User: The target is a STAS/SEC14 domain-containing protein from Paracoccaceae, possibly just one domain of it, and the binder is an 86-residue minibinder.

Target sequence: MPASFTILPERGLVYVHYSGFVTIGDTRDAIADYLRHPASRPGQMQLVDLSDVTGFEDDIVELIKLQAGKADLFRPADGIQTLLVYYAPHDEGFAMAKLILRSWQGVTSVMATIQRHEAEALDILGQPERRMHDLLSAAG

Starting design: MDKKAIARKTEMKINLAENYRVDALDVVDALEFLAEQAGFDLENGKMQDTIRKLEKFHAQGGGYDVPYELRQEAAEVLKLILAKLN

Here is the predicted structure of the unmutated complex.
Amino acid sequence: MPASFTILPERGLVYVHYSGFVTIGDTRDAIADYLRHPASRPGQMQLVDLSDVTGFEDDIVELIKLQAGKADLFRPADGIQTLLVYYAPHDEGFAMAKLILRSWQGVTSVMATIQRHEAEALDILGQPERRMHDLLSAAG
Amino acid sequence: MDKKAIARKTEMKINLAENYRVDALDVVDALEFLAEQAGFDLENGKMQDTIRKLEKFHAQGGGYDVPYELRQEAAEVLKLILAKLN
């Protein structure tokens, strides 16, 4: 499965990992799995790790449709905006992240950015760790 | 679009420009989108000059490591946009 996630409830954070060639269907399935997970909550920040992406389905129209549907499902009652940080240190993941950011542009419930540097991605999310390995091992 | 939501997005972009490495075209997109949403003068000379510099940096093969001083210029324009929302 080219997409997986780990929910860190005490941090209000979801770690999402993509690897290999990523399709729109893979993204849709990961969203569905997250929404069904008993620990998912509106407004959980997301750290989206694209460092292992080697390619992706470049279909902006389908991605825009997906994000619009996702925004309706994630809309918090109190106008909470969800912070998404896309970690994309390599060219393929960065290209995927740019496509994704274009798909979020008109969505008011999401604040998204790309970071190429691990410690900066974590710092934006308010995390004290400088490496994702440390984040995931400490969170238990 | 909700004025509070646009203000919060603008505040985030200010923080990113001031404190983190940013992609030049992402900053241009943010400036144009947020200015439009705020009703900020799209012909503002400082904004247009900043956009021109960012586009030049990108065209010269940069893009990912916008220089500190240019990031601060962008942050200053974003603060003007934010003031329009408040």
């Amino acid at each position: 499965m080219p997409a997986s996630f780990t929910i860190l409830p005490e941090r209000g954070l979801v770690y999402v990992h993509y690897s290999g060639f990523v399709t729109i269907g893979d993204t849709r399935d990961a969203i569905a799995d997250y929404l069904r997970h008993p620990a998912s909550r509106p407004g959980q920040m997301q750290l989206v790790d694209l460092s292992d992406v080697t390619g992706f389905e470049d279909d902006i129209v389908e991605l825009i449709k997906l994000q619009a549907g996702k925004a309706d499902l994630f809309r918090p009652a109190d106008g909470i905006q969800t912070l998404l940080v896309y970690y994309a240190p390599h060219d393929e993941g960065f290209a995927m992240a740019k496509l994704i950011l274009r798909s979020w542009q008109g969505v008011t419930s999401v604040m998204a950015t790309i970071q190429r540097h691990e410690a900066e991605a974590l710092d934006i999310l308010g995390q004290p760790e400088r490496r994702m390995h440390d984040l995931l091992s400490a969170a238990g | 679009m909700d004025k509070k939501a646009i203000a919060r997005k603008t505040e985030m972009k200010i923080n990113l420009a001031e404190n983190y490495r940013v992609d030049a075209l992402d900053v241009v997109d943010a400036l144009e989108f947020l200015a439009e949403q705020a009703g900020f003068d799209l012909e503002n000379g400082k904004m247009q000059d900043t956009i021109r510099k960012l586009e030049k940096f990108h065209a010269q093969g940069g893009g990912y490591d916008v220089p500190y001083e240019l990031r601060q210029e962008a942050a200053e324009v974003l603060k003007l946009i934010l003031a329009k929302l408040n």

What does the site look like?

Reply: It combines hydrophobic target residues such as F94, M111 and I124, charged ones such as K98, E120 and D123, and accessible backbone at V107 and A112. Every structure and outcome here is a computed prediction, untested by experiment. Each trial makes one substitution in the incumbent, the best design so far, and is judged against it.

User: Is D to A at position 65 bad news for binding?

Reply: Yes, predicted binding suffers badly. The binder's D65 sits in a loop and only grazes the target's H117, yet the alanine variant has no reliable bound arrangement. So faint a contact doesn't explain so large a loss.

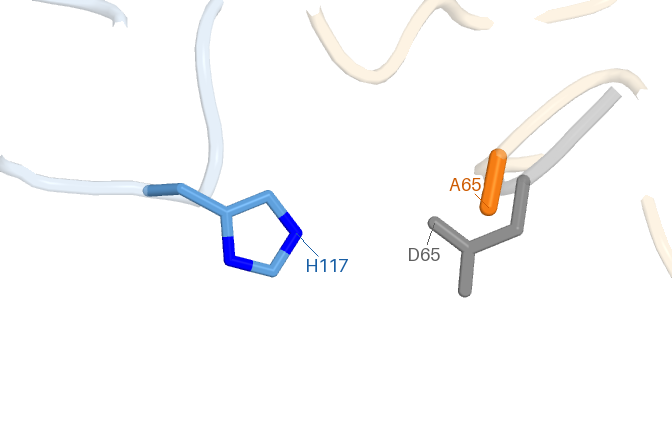
D to A at position 65, with the old side chain gray, the new one orange and the target's H117 blue. In every panel, a dashed line is a polar contact in that particular model; the text counts only contacts that most of the models share.

User: Claim: with Y to I at position 20, the variant and the incumbent bind about equally. True or false?

Reply: False; the variant is predicted to bind far worse. From a binder loop, Y20 rests against the target's E120, D123 and I124 and hydrogen-bonds to D123. With isoleucine, the binder can't be placed with confidence. Isoleucine is hydrophobic but lacks both the flat ring and the hydroxyl, either of which may matter.

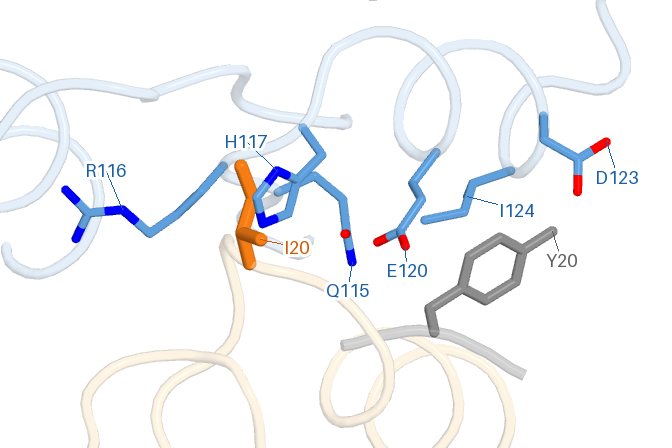
Y to I at position 20, with target residues including E120, D123 and I124.

User: After R to L at position 8, does the binder hold the target more or less avidly?

Reply: Much less avidly, by prediction. R8, in the binder's first helix, lies against Q81 in a target loop, and the leucine variant's docking is uncertain. A long side chain with a polar tip plausibly suits that glutamine better than a branched hydrocarbon does.

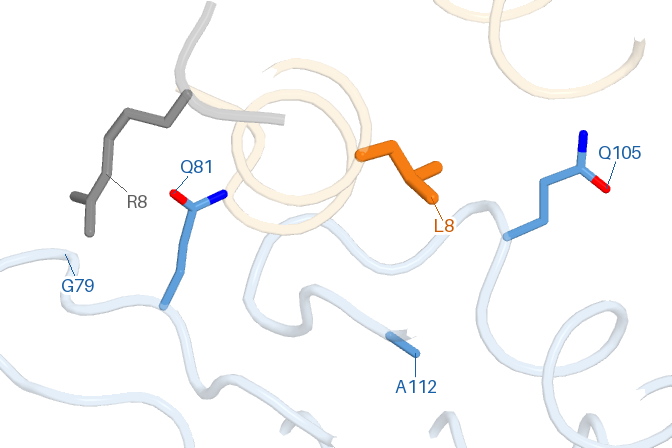
R to L at position 8, with target residues including G79 and Q81.

User: Does T to I at position 10 spell trouble?

Reply: No, it's neutral news: predicted binding is about the same. Neither threonine nor isoleucine keeps a steady contact with the target from this spot in the first helix, which probably explains the tolerance. The starting design remains the incumbent.

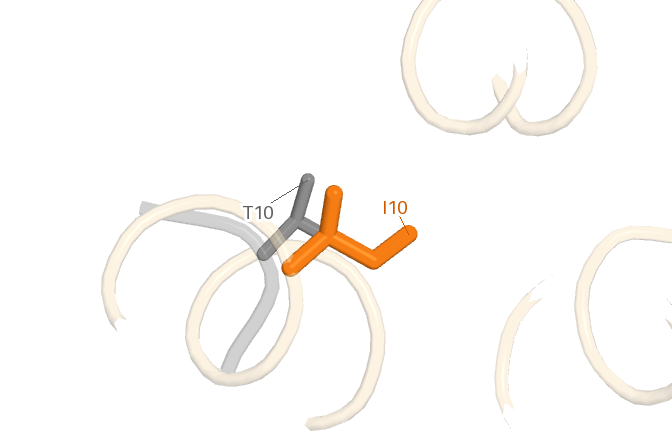
T to I at position 10, with no target residue near enough to draw.

User: True or false: R to L at position 21 leaves binding about equal.

Reply: False; computed binding is far worse. The binder's loop residue R21 lies against the target's H117 and E120, hydrogen-bonds to H117, and holds E120 through a salt bridge and a backbone hydrogen bond. Leucine yields no dependable complex, perhaps because its side chain cannot hydrogen-bond to these polar partners.

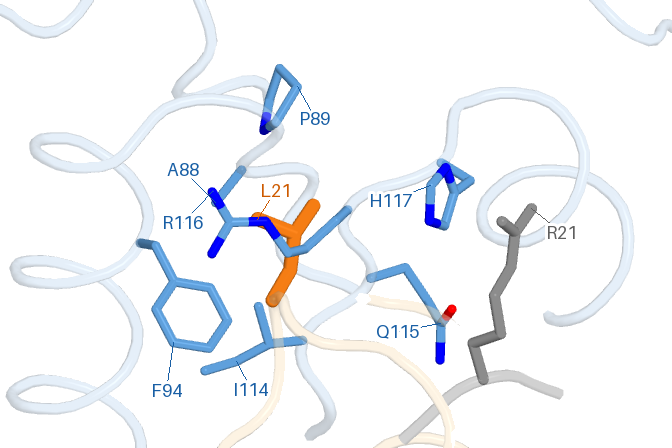
R to L at position 21, with target residues including Q115, R116 and H117.

User: Does Y to K at position 20 tighten or loosen binding?

Reply: It is expected to loosen it greatly. Tyrosine's contacts with the target's E120, D123 and I124 give way to an unsettled binding mode. Lysine might seem a natural match for two acidic residues, but positive charge apparently cannot replace the fit of the tyrosine.

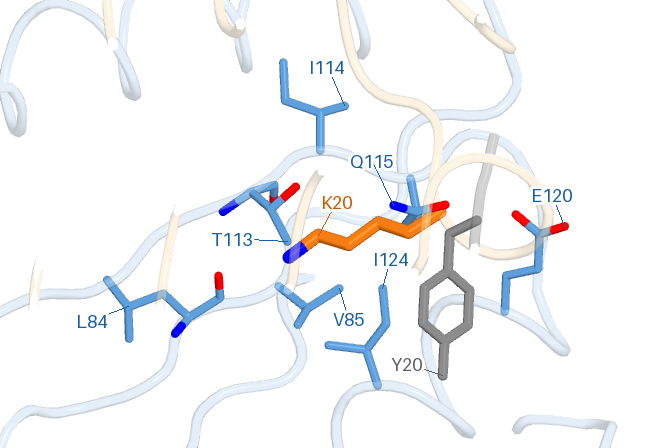
Y to K at position 20, with target residues including Q115, E120 and I124.

User: Is Y to N at position 20 bad news?

Reply: Yes, modelled binding falls steeply, and the variant has no trustworthy position on the target. Asparagine can form hydrogen bonds, but it is probably too short to reach the target's D123 while covering I124 as tyrosine does.

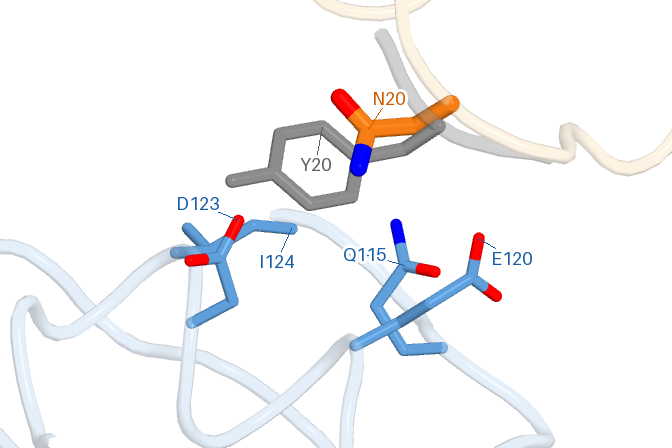
Y to N at position 20, with the target's Q115, E120, D123 and I124.

User: Claim: D to W at position 29 makes little difference to binding. True or false?

Reply: False; the variant is predicted to bind better. D29, in the binder's second helix, only brushes the target's Q105, whereas tryptophan lies against both R102 and Q105. Its broad ring likely suits the long side chains on this target helix. Elsewhere, the binder's I6, D26 and F33 gain contacts with the target's T108, L101 and G106, respectively. The W29 variant becomes the incumbent.

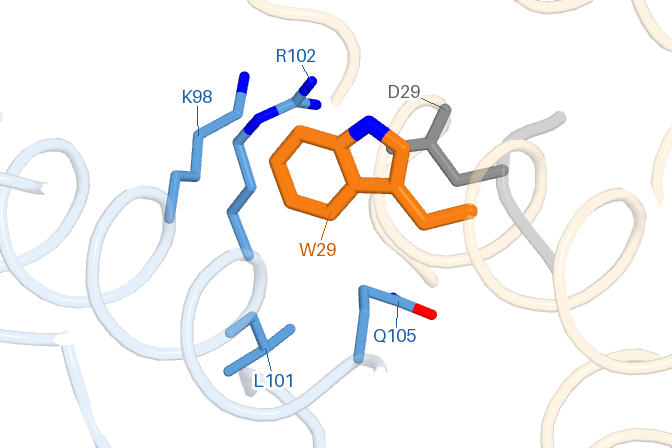
D to W at position 29, with the target's K98, L101, R102 and Q105.

User: After L to F at position 25, is binding more or less avid?

Reply: Less avid, the prediction says. L25, in the second helix, just reaches the target's K98, and phenylalanine finds no lasting partner. The binder's R8 also stops packing against the target's Q81, and its W29 against the target's R102, so the larger ring may disturb how the binder sits. L25 stays.

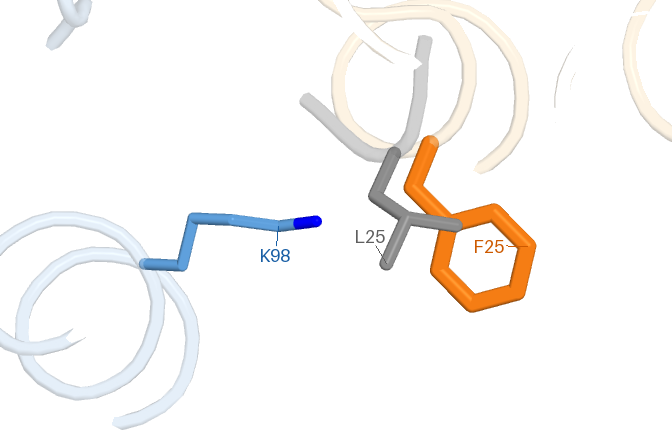
L to F at position 25, with the target's K98.

User: Does K to N at position 9 hurt binding?

Reply: Yes, predicted binding suffers severely. From the first helix, K9 hydrogen-bonds to the target's backbone at V107 and V110 and leans on its M111. No convincing complex emerges with asparagine. Backbone carbonyls are good partners for a long, positively charged donor, and asparagine is short and neutral, which may account for the loss.

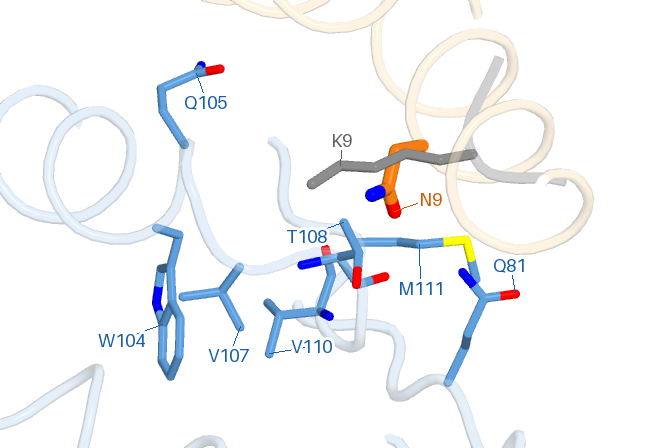
K to N at position 9, with target residues including V107, V110 and M111.

User: True or false: the variant with G to D at position 62 binds about as well as the incumbent.

Reply: False; it is computed to bind better. The binder's loop residue G62 hardly meets the target's K98. Aspartate makes a backbone hydrogen bond to that lysine, packs against the target's F94 and forms a salt bridge with its R116. The binder's Y64 also gains contact with the target's Q115, while its D23 loses contact with F94. Pairing an acid with the arginine plausibly helps outweigh that loss. D62 joins W29 in the incumbent.

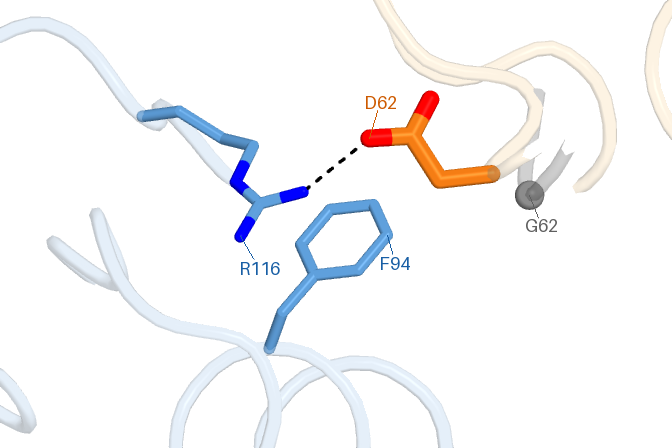
G to D at position 62, with the target's F94 and R116.

User: With M to F at position 12, does the binder grip more or less avidly?

Reply: More avidly, according to the prediction. M12, in the first helix, touches the target's L83 and M111. Phenylalanine keeps both and extends to A112 and T113, suggesting that a rigid ring covers this largely nonpolar strand surface more fully. The binder's W29 gains a backbone hydrogen bond to the target's Q105, though its K9 no longer rests on M111. F12 is carried forward.

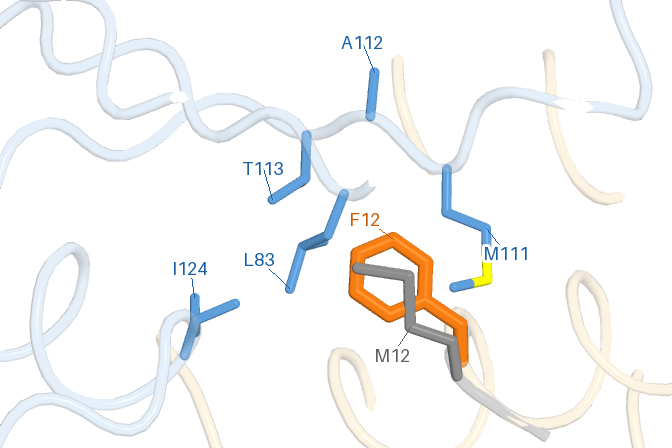
M to F at position 12, with target residues including L83, M111, A112 and T113.

User: Is K to R at position 9 bad news for binding?

Reply: No, the predicted effect is neutral. In the incumbent, K9 hydrogen-bonds to the target's backbone at Q105, V107 and V110. Arginine does likewise and adds packing against M111, so either long, positive donor seems to serve. Meanwhile the binder's I6, F12 and W29 lose packing against the target's T108, A112 and Q105, respectively. The incumbent keeps K9.

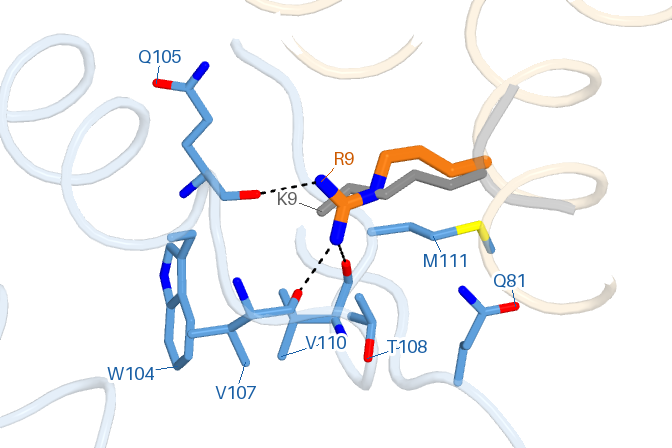
K to R at position 9, with target residues including Q105, V107, V110 and M111.

User: Claim: binding is about equal after W to S at position 29. True or false?

Reply: False; the variant is expected to bind worse. W29 now spreads over the target's L101, R102 and Q105, with a backbone hydrogen bond to Q105, while serine merely skims Q105. The binder's D26 also loses its hydrogen bond to the target's T113. Like the original aspartate, serine looks too small to cover this patch.

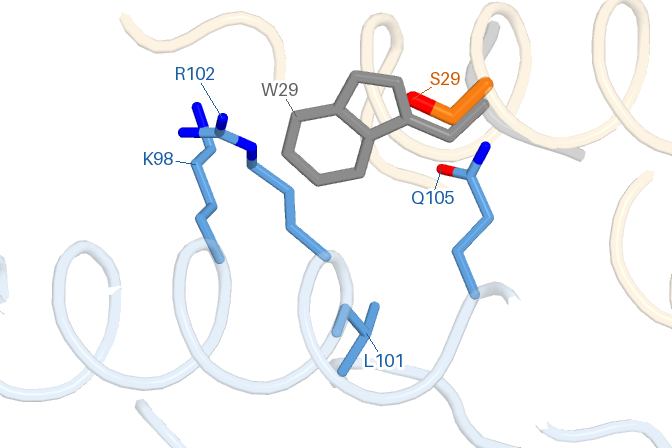
W to S at position 29, with the target's K98, L101, R102 and Q105.

User: After D to A at position 23, is binding stronger or weaker?

Reply: Far weaker, as modelled. The binder's loop residue D23 forms a salt bridge with the target's K98. Alanine cannot pair with that charge, and the variant's placement becomes doubtful, suggesting that the bridge helps anchor the loop.

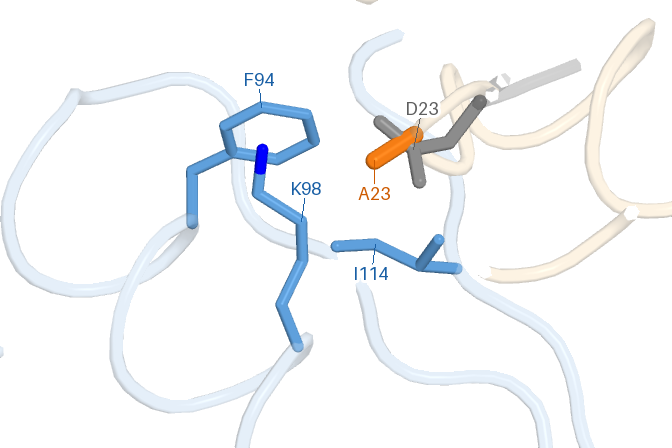
D to A at position 23, with the target's F94, K98 and I114.

User: Does binding suffer from Y to P at position 20?

Reply: Yes, heavily in the prediction, which gives no clear bound structure. Proline has neither the aromatic face that meets the target's E120, D123 and I124 nor a hydroxyl for D123. It may also distort the loop, though isoleucine, lysine and asparagine fare badly without that constraint, so losing tyrosine is the simpler explanation.

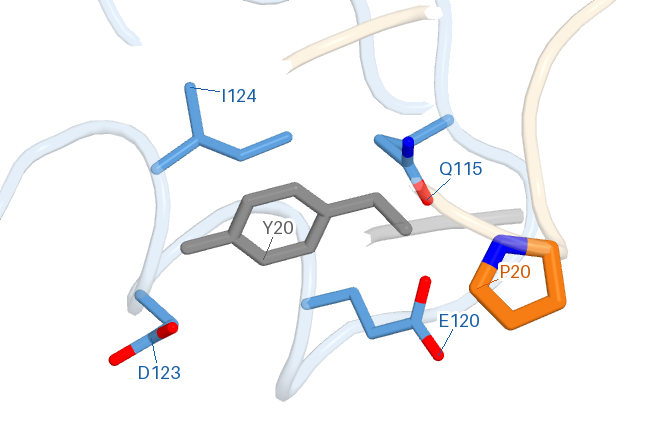
Y to P at position 20, with the target's Q115, E120, D123 and I124.

User: True or false: K to L at position 13 leaves binding much as it is.

Reply: False; predicted binding is far worse. K13, in the first helix, hydrogen-bonds to the target's backbone at A112, whereas leucine maintains no contact. Losses spread to the binder's F12, which stops packing against A112, and to its R21 and D26, which lose a backbone hydrogen bond to the target's E120 and a hydrogen bond to its T113, respectively. The lysine may keep its neighbours aligned.

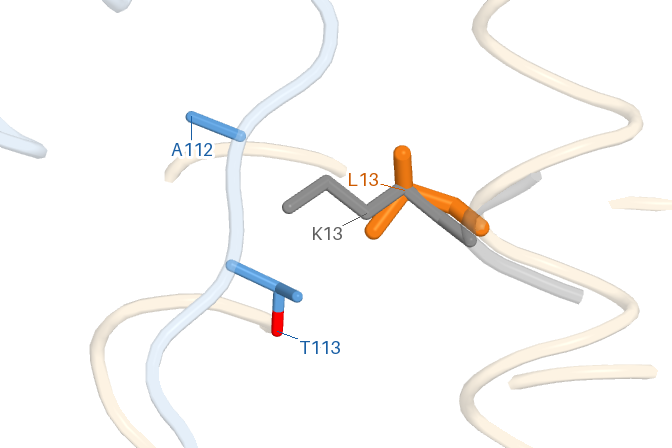
K to L at position 13, with the target's A112 and T113.

User: After R to S at position 21, does the binder bind more or less avidly?

Reply: Apparently neither; computed binding looks about unchanged. Serine gives up the salt bridge but keeps the backbone hydrogen bonds to the target's Q115 and E120, and hydrogen-bonds to H117 and E120. The binder's K9, D23 and Y64 gain interactions with the target's W104, K98 and H117, respectively, while W29 loses its backbone hydrogen bond. Set beside leucine, this suggests that hydrogen bonding matters more here than charge or length. R21 stays.

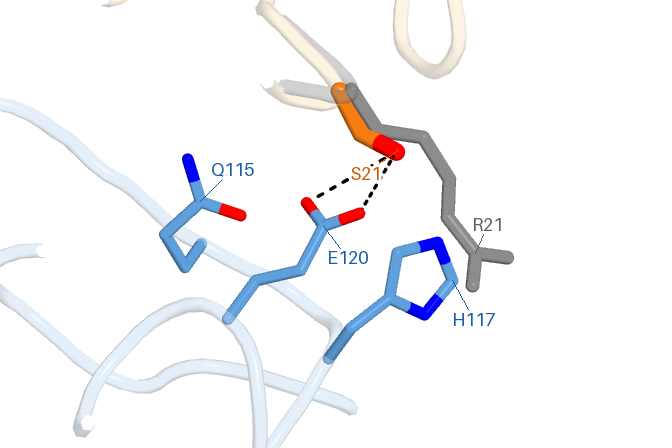
R to S at position 21, with the target's Q115, H117 and E120.

User: Which design is best overall?

Reply: The one combining D to W at position 29, G to D at position 62 and M to F at position 12. It is predicted to bind far better than the start, and its interface is modelled with confidence.

Its sequence is: MDKKAIARKTEFKINLAENYRVDALDVVWALEFLAEQAGFDLENGKMQDTIRKLEKFHAQGDGYDVPYELRQEAAEVLKLILAKLN

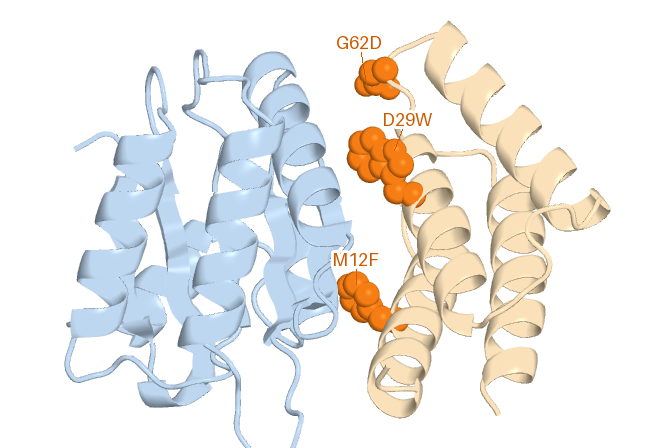
The whole final complex, with the target pale blue, the binder pale orange and the substituted side chains F12, W29 and D62 as orange spheres.

User: What does this target want from a binder?

Reply: The predictions favor aromatic side chains at three binder positions: phenylalanine at 12 over the target's L83 and M111 to T113, tyrosine at 20 against its E120, D123 and I124, and tryptophan at 29 across its L101, R102 and Q105.

They also favor long, positive donors facing the target's backbone, lysine or arginine at 9 and lysine at 13, and aspartates at 23 and 62 to pair with the target's K98 and R116. Position 21 appears to need hydrogen bonding, from either arginine or serine. The binder's R8 and D65 are worth keeping, though the reasons are less clear, while position 10 tolerates isoleucine.

The predictions argue against replacing Y20, putting leucine at 8, 13 or 21, shortening the side chains at 9, 23 or 29, and adding a ring at 25, where it finds nothing on the target to rest against.